Nanobody design against the FDX-ACB domain of a phenylalanine–tRNA ligase

Our target is the FDX-ACB domain of mitochondrial phenylalanine–tRNA ligase from Dictyostelium discoideum.

Target sequence: SKYPSCFKDVSFWLEDEENFHENKFYEFVRESCGDLVERVDLVDNFTNKKLNKTSHCYRIYYRSMDRNLTNEEIDILQFNLREKLENHLSVKLR

Starting nanobody, numbered sequentially along the chain: QVQLQESGGGLVQPGGSLRLSCAASGSVSGIIFLGWYRQPPGKQREWVATIFEDGFVLYADSVKGRFAISRDNAKNTVYLQMNDLKPEDTAVYYCNAGTPGDFSWGQGTQVTVSS

Predicted starting complex, target first:
């Protein structure tokens, strides 16, 4: 492969499970990054029954066509997503 | 910390052109990329274009072939040349800068495409 995929995970607890939908996260990433992100996958969905809390983990694949984004560029994009995420989607970062 | 100031917005007829400018100041040596986003009336903000430190550029599909992003490193300024403007390009355009640990935004400049 000419351009190996680069990804970063983000995990969070859902604070409003009834109103949270995966599409809200996908839309949030598209607003924040556009085509700088090529794919987002839900990679873990865990419910802690003792605490009655659900956690999601999403894997964000950054653009790899023509040129890979550098780790520094990705870290900045990831920082922006994490800074806005809790308020935008009513979640709590892990 | 980086401060960003956009200019160049205005009212233009369909098919016309505008050039947006965004001057960066403050801790500009740490800028890793610069870009443009826009927010159409009643819609969510959407990515338009990014220029990276090595000169690589990327565009949203909706603007490819019509918009061109460039930068002047000596002036710490990024530009967006917008040609063949359409009513759907009407939006507040925001400049942004990525630095380690920060993702800075300008205040926005209004572009209105209407006859």

Every structure and binding effect we discuss comes from computer prediction rather than measurement.

We begin with Ile32Leu + Leu58Val, and with these in place, predicted binding rises. In the binder's CDR1, Leu32 keeps the contacts with target Glu72 and Ile76 and adds Glu73. In CDR2, the smaller Val58 still rests against target Leu36 and Arg63, and binder Thr50 now reaches Leu36 too. Both changes reshape a hydrophobic side chain, perhaps improving the fit, though we cannot credit either alone. This candidate becomes the running best.

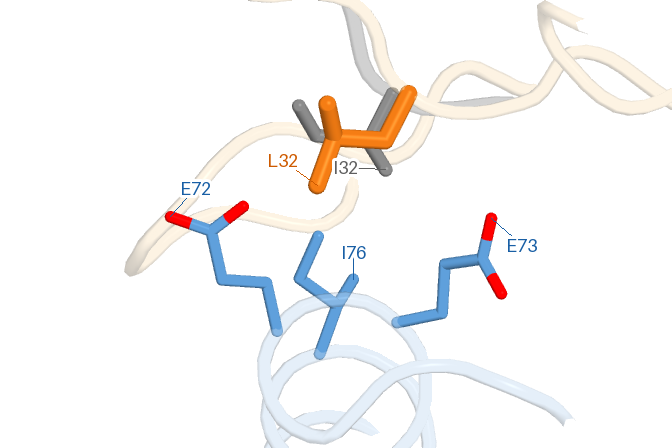
Ile32Leu beside target Glu72, Glu73 and Ile76, with the old side chain gray, the new one orange and target residues blue. Dashes in these pictures mark polar contacts in a single prediction; the text follows the consensus of the predictions, so the two can differ.

As far as predicted binding goes, Phe52His + Phe56Glu is strongly detrimental, leaving no reliable placement for the binder. In CDR2, Phe52 lies against target Leu36, Arg67, Leu69 and Glu73, and Phe56 against Arg63, Asp66 and Arg67. Polar replacements probably cover these leucines and arginine stems poorly.

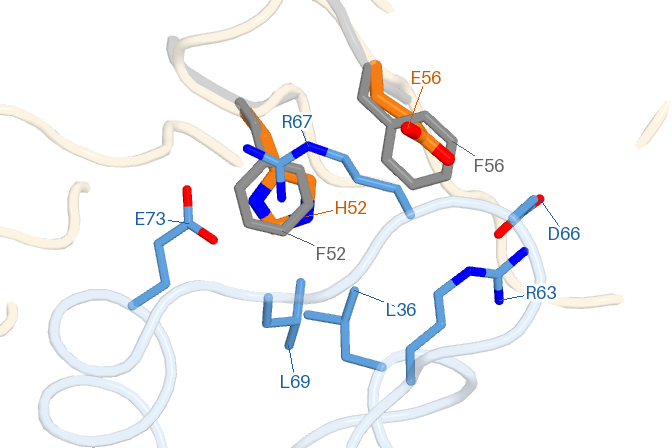
Phe52His + Phe56Glu overlaid near target Leu36, Arg63, Asp66, Arg67, Leu69 and Glu73.

According to the prediction, Phe33Tyr + Phe56Ile binds far worse than the running best, with no trustworthy pose. In CDR1, Phe33 meets Glu73, Ile76 and Leu77 on a target helix, where an added hydroxyl may be hard to accommodate. Ile56 stays hydrophobic but gives up the flat ring beside target Arg67. Either could be responsible.

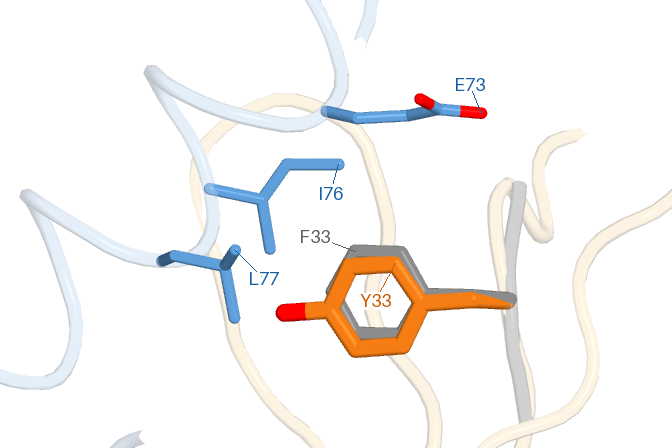
Phe33Tyr overlaid near target Glu73, Ile76 and Leu77.

For Leu32Asn + Asp54Ala, the computed effect on binding is a large decrease, and the docking becomes uncertain. Asparagine puts a polar amide where leucine covered target Ile76. Alanine removes the CDR2 carboxylate that forms a salt bridge with target Arg67. Both losses are plausibly costly.

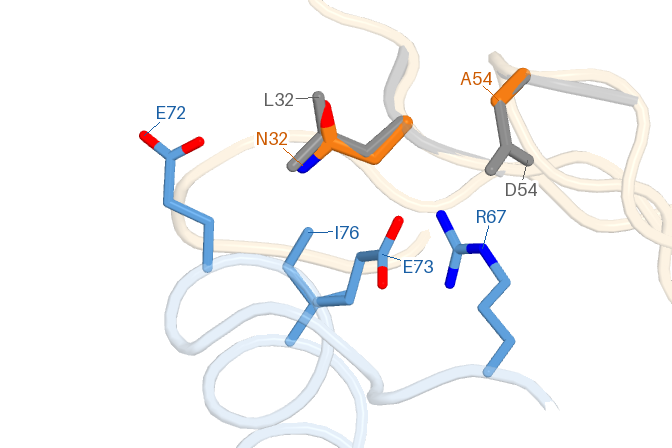
Leu32Asn + Asp54Ala overlaid near target Arg67, Glu72, Glu73 and Ile76.

With Asp54His + Pro100Ser in place, predicted binding falls sharply, and no dependable pose emerges. Histidine cannot supply the negative charge that pairs with target Arg67. Pro100, in CDR3, only grazes target Ile76, but replacing its rigid ring could loosen the loop.

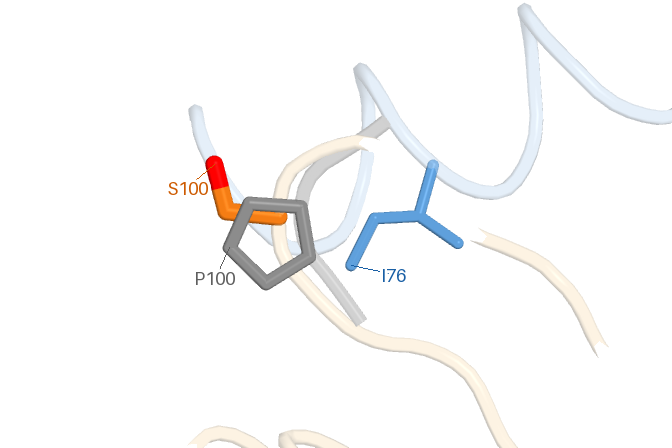
Pro100Ser overlaid near target Ile76.

Leu32Ile + Gly98Lys is strongly detrimental to modelled binding and leaves the placement unresolved. Ile32 already sat against target Glu72 and Ile76 in the starting design, so suspicion leans toward Lys98. This CDR3 glycine just brushes target Ile76, and there may be no room for a long, charged side chain.

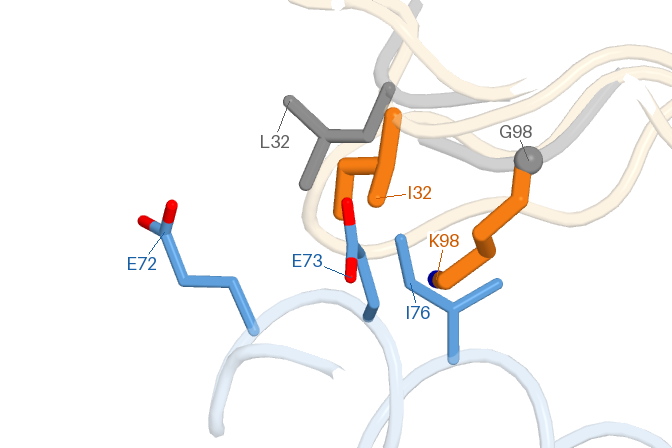
Leu32Ile + Gly98Lys overlaid near target Glu72, Glu73 and Ile76.

The Thr99Val + Asp102Glu candidate is predicted to bind about as well as the running best. Before and after, binder residue 99 only skims target Ile76, and residue 102 skims Ile76 and Phe79. Binder Pro100 settles more fully against Ile76, to no evident benefit. This edge of CDR3 seems to tolerate conservative changes, but we carry neither forward.

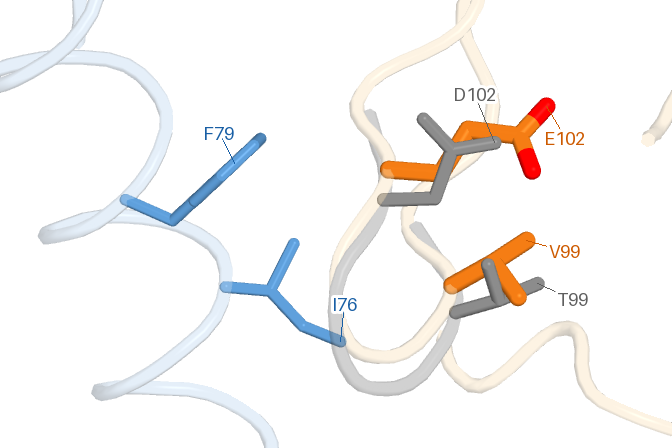
Thr99Val + Asp102Glu beside target Ile76 and Phe79.

The predicted result of Leu32Asp + Pro100Tyr is a large drop in binding, and the nanobody docks differently. Asp32 leaves target Glu72, Glu73 and Ile76 to touch target Ser32 and form a salt bridge with Lys84. Tyr100 lies against target Glu31 and Gly34, with a backbone-to-backbone hydrogen bond to Asp35. A carboxylate beside two glutamates may well disfavor the original pose.

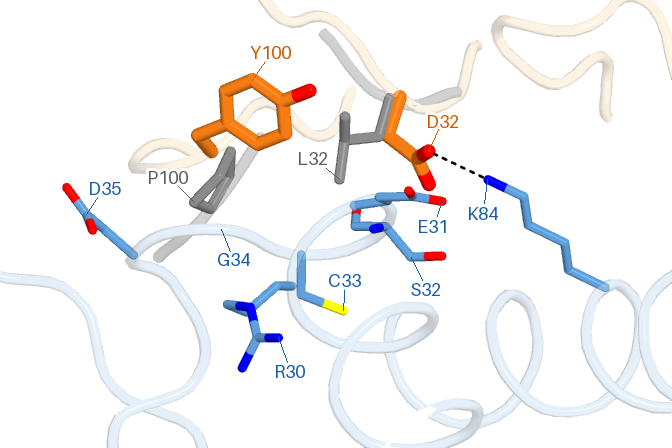
Leu32Asp + Pro100Tyr, with the binders superposed, near target Glu31, Ser32, Gly34, Asp35 and Lys84.

With Phe56Ser + Phe103Gln in place, expected binding falls steeply, and the model finds no convincing arrangement. Serine is too short to replace the ring along target Arg63, Asp66 and Arg67. In CDR3, glutamine puts a polar group where Phe103 covered target Ile76 and Asn80. We are probably losing packing at two separate spots.

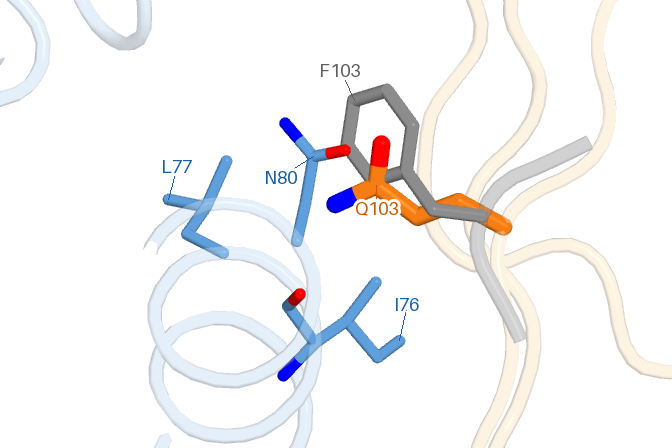
Phe103Gln overlaid near target Ile76, Leu77 and Asn80.

For predicted binding, Thr50Tyr + Phe52Leu is very harmful, and the pose is uncertain. The original CDR2 residues both touch target Leu36. Tyrosine may crowd that spot, while leucine may not span the distance to target Leu69 and Glu73 as the ring does.

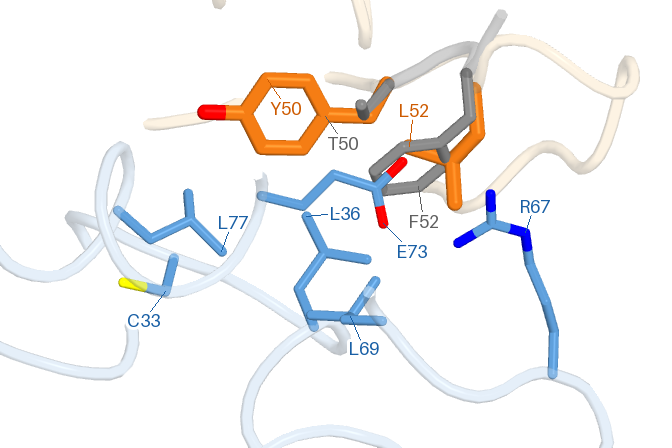
Thr50Tyr + Phe52Leu near target Leu36, Arg67, Leu69 and Glu73.

According to the prediction, Phe56Gln + Pro100Asn binds much worse than the running best, without a credible pose. Glutamine can make hydrogen bonds but offers target Arg67 no aromatic face. Asparagine removes the proline's restraint on CDR3 near target Ile76, so the blame may be shared.

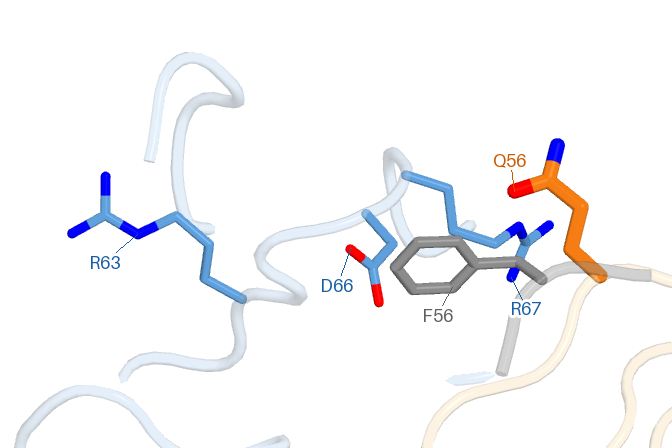
Phe56Gln near target Arg63, Asp66 and Arg67.

Leu32Tyr + Phe52Asn brings a large computed decrease in binding and no reliable docking. Tyrosine may be too bulky where leucine fits against target Glu72, Glu73 and Ile76. Asparagine, small and polar, would likely leave target Leu36 and Leu69 poorly covered.

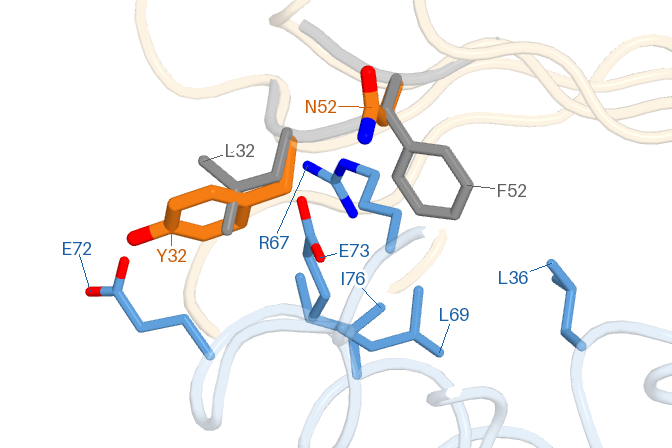
Leu32Tyr + Phe52Asn overlaid near target Leu36, Arg67, Leu69, Glu72, Glu73 and Ile76.

With Asp54Gln + Phe56Glu in place, predicted binding drops heavily, and the placement is again doubtful. Target Arg67 stands to lose both its salt bridge partner and its neighboring ring. Moving the negative charge to binder position 56 evidently does not compensate, perhaps because target Asp66 repels it.

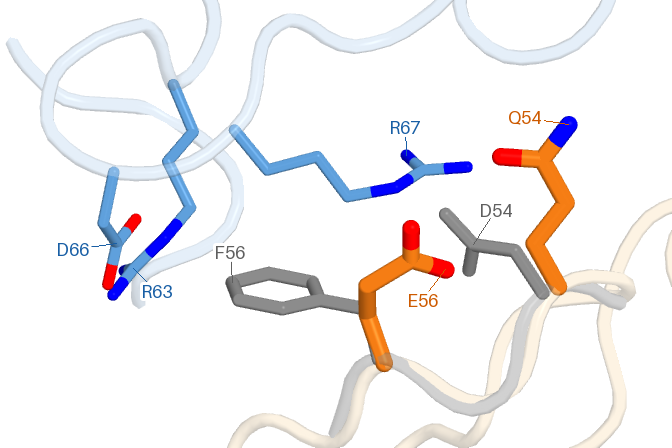
Asp54Gln + Phe56Glu overlaid near target Arg63, Asp66 and Arg67.

As for Pro100Ile + Gly101Met, it is strongly detrimental to predicted binding, and the binder shifts to another pose. The original CDR3 residues lightly touch target Ile76 and Phe79. Now Ile100 meets target Asp35 and makes a backbone hydrogen bond to Ser64, while Met101 meets Asp66. Such faint original contacts hardly explain the loss, so the proline and glycine may matter for loop shape.

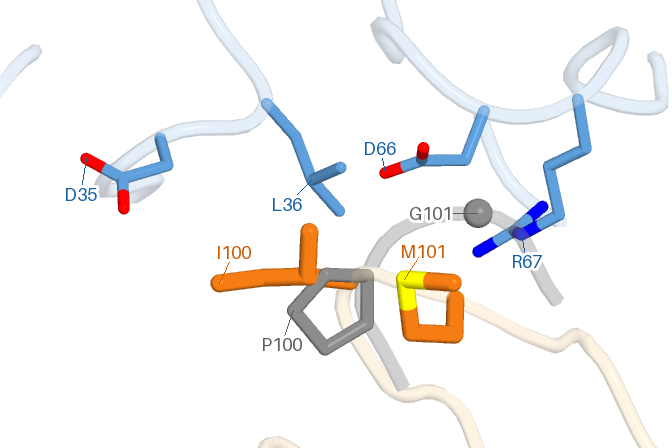
Pro100Ile + Gly101Met, with the binders superposed, near target Asp35, Leu36, Asp66 and Arg67.

The Asp102Val + Phe103Ile candidate is expected to bind much like the running best. Val102 still grazes target Ile76 but no longer Phe79, and Ile103 retains the contacts with target Ile76 and Asn80. Binder Tyr37 loses its packing against target Ser32. Position 103 apparently can do without a ring if it stays hydrophobic. We keep the running best.

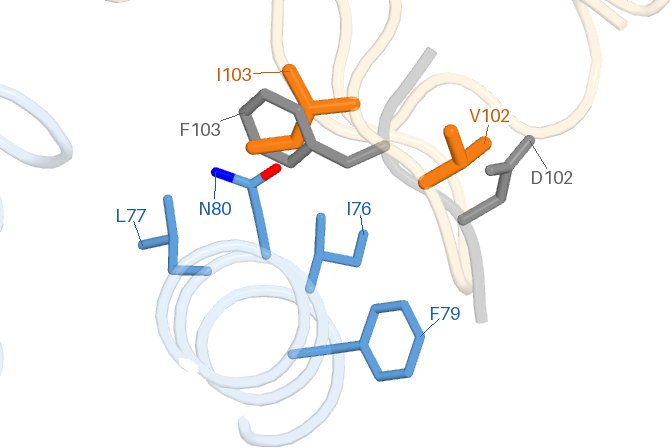
Asp102Val + Phe103Ile beside target Ile76, Leu77, Phe79 and Asn80.

For Phe33Ile + Phe56Tyr, the predicted effect on binding is an increase. Ile33 touches the same target residues as the phenylalanine did: Glu73, Ile76 and Leu77. Tyr56 keeps a ring against target Asp66 and Arg67 and adds hydrogen bonds to Arg63 and Asp66, while binder Phe52 loses its contact with Arg67. The new hydrogen bonds are an attractive explanation, but Ile33 may contribute too. This candidate becomes the running best.

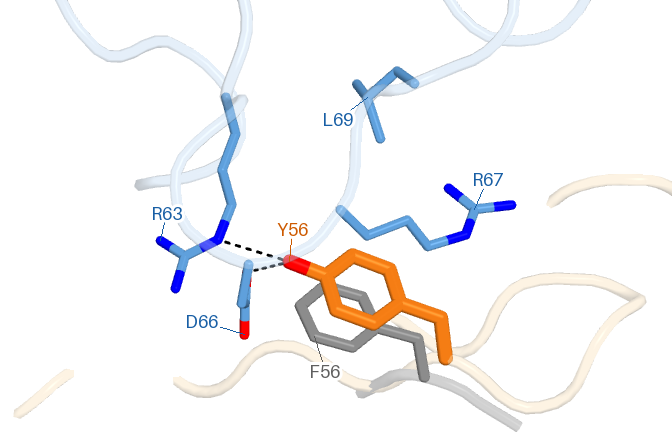
Phe56Tyr beside target Arg63, Asp66, Arg67 and Leu69.

Our best design overall therefore carries Ile32Leu + Phe33Ile + Phe56Tyr + Leu58Val. It is predicted to bind far better than the start, with a confidently modelled interface.

Final sequence: QVQLQESGGGLVQPGGSLRLSCAASGSVSGILILGWYRQPPGKQREWVATIFEDGYVVYADSVKGRFAISRDNAKNTVYLQMNDLKPEDTAVYYCNAGTPGDFSWGQGTQVTVSS

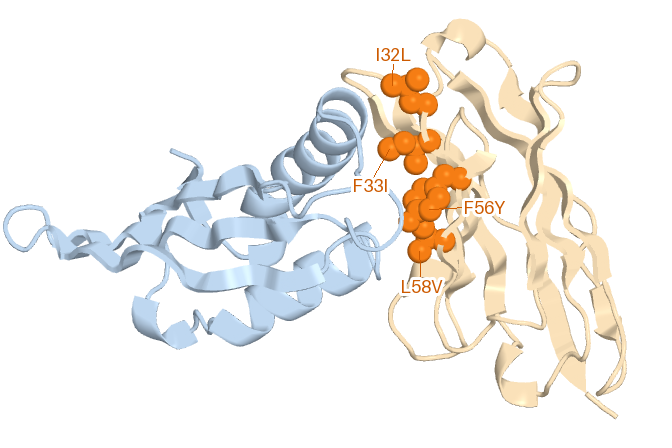
The final complex, with the target pale blue, the binder pale orange and side chains that differ from the start as orange spheres.

So what does this target want? Because the changes come in pairs, our reading of each position is an inference. Along the target helix bearing Ile76 and Leu77, the predictions favor hydrophobic binder residues: leucine at 32, isoleucine at 33, and phenylalanine or isoleucine at 103. Around target Leu36 and Leu69, they favor binder Phe52 with compact Thr50 and Val58. At the target's Arg63, Asp66 and Arg67, they favor binder Asp54 for the salt bridge and an aromatic ring at 56, with tyrosine adding hydrogen bonds. The binder's framework residues Tyr37, Gln44 and Trp47, never varied here, hold the target stretch from Glu31 to Asp35.

The predictions argue against polar replacements at binder positions 32, 52 and 103, removing the charge at 54 or the ring at 56, adding bulk at 50 or 98, and replacing Pro100 or Gly101. They leave some freedom at binder positions 99 and 102, at the edge of the interface.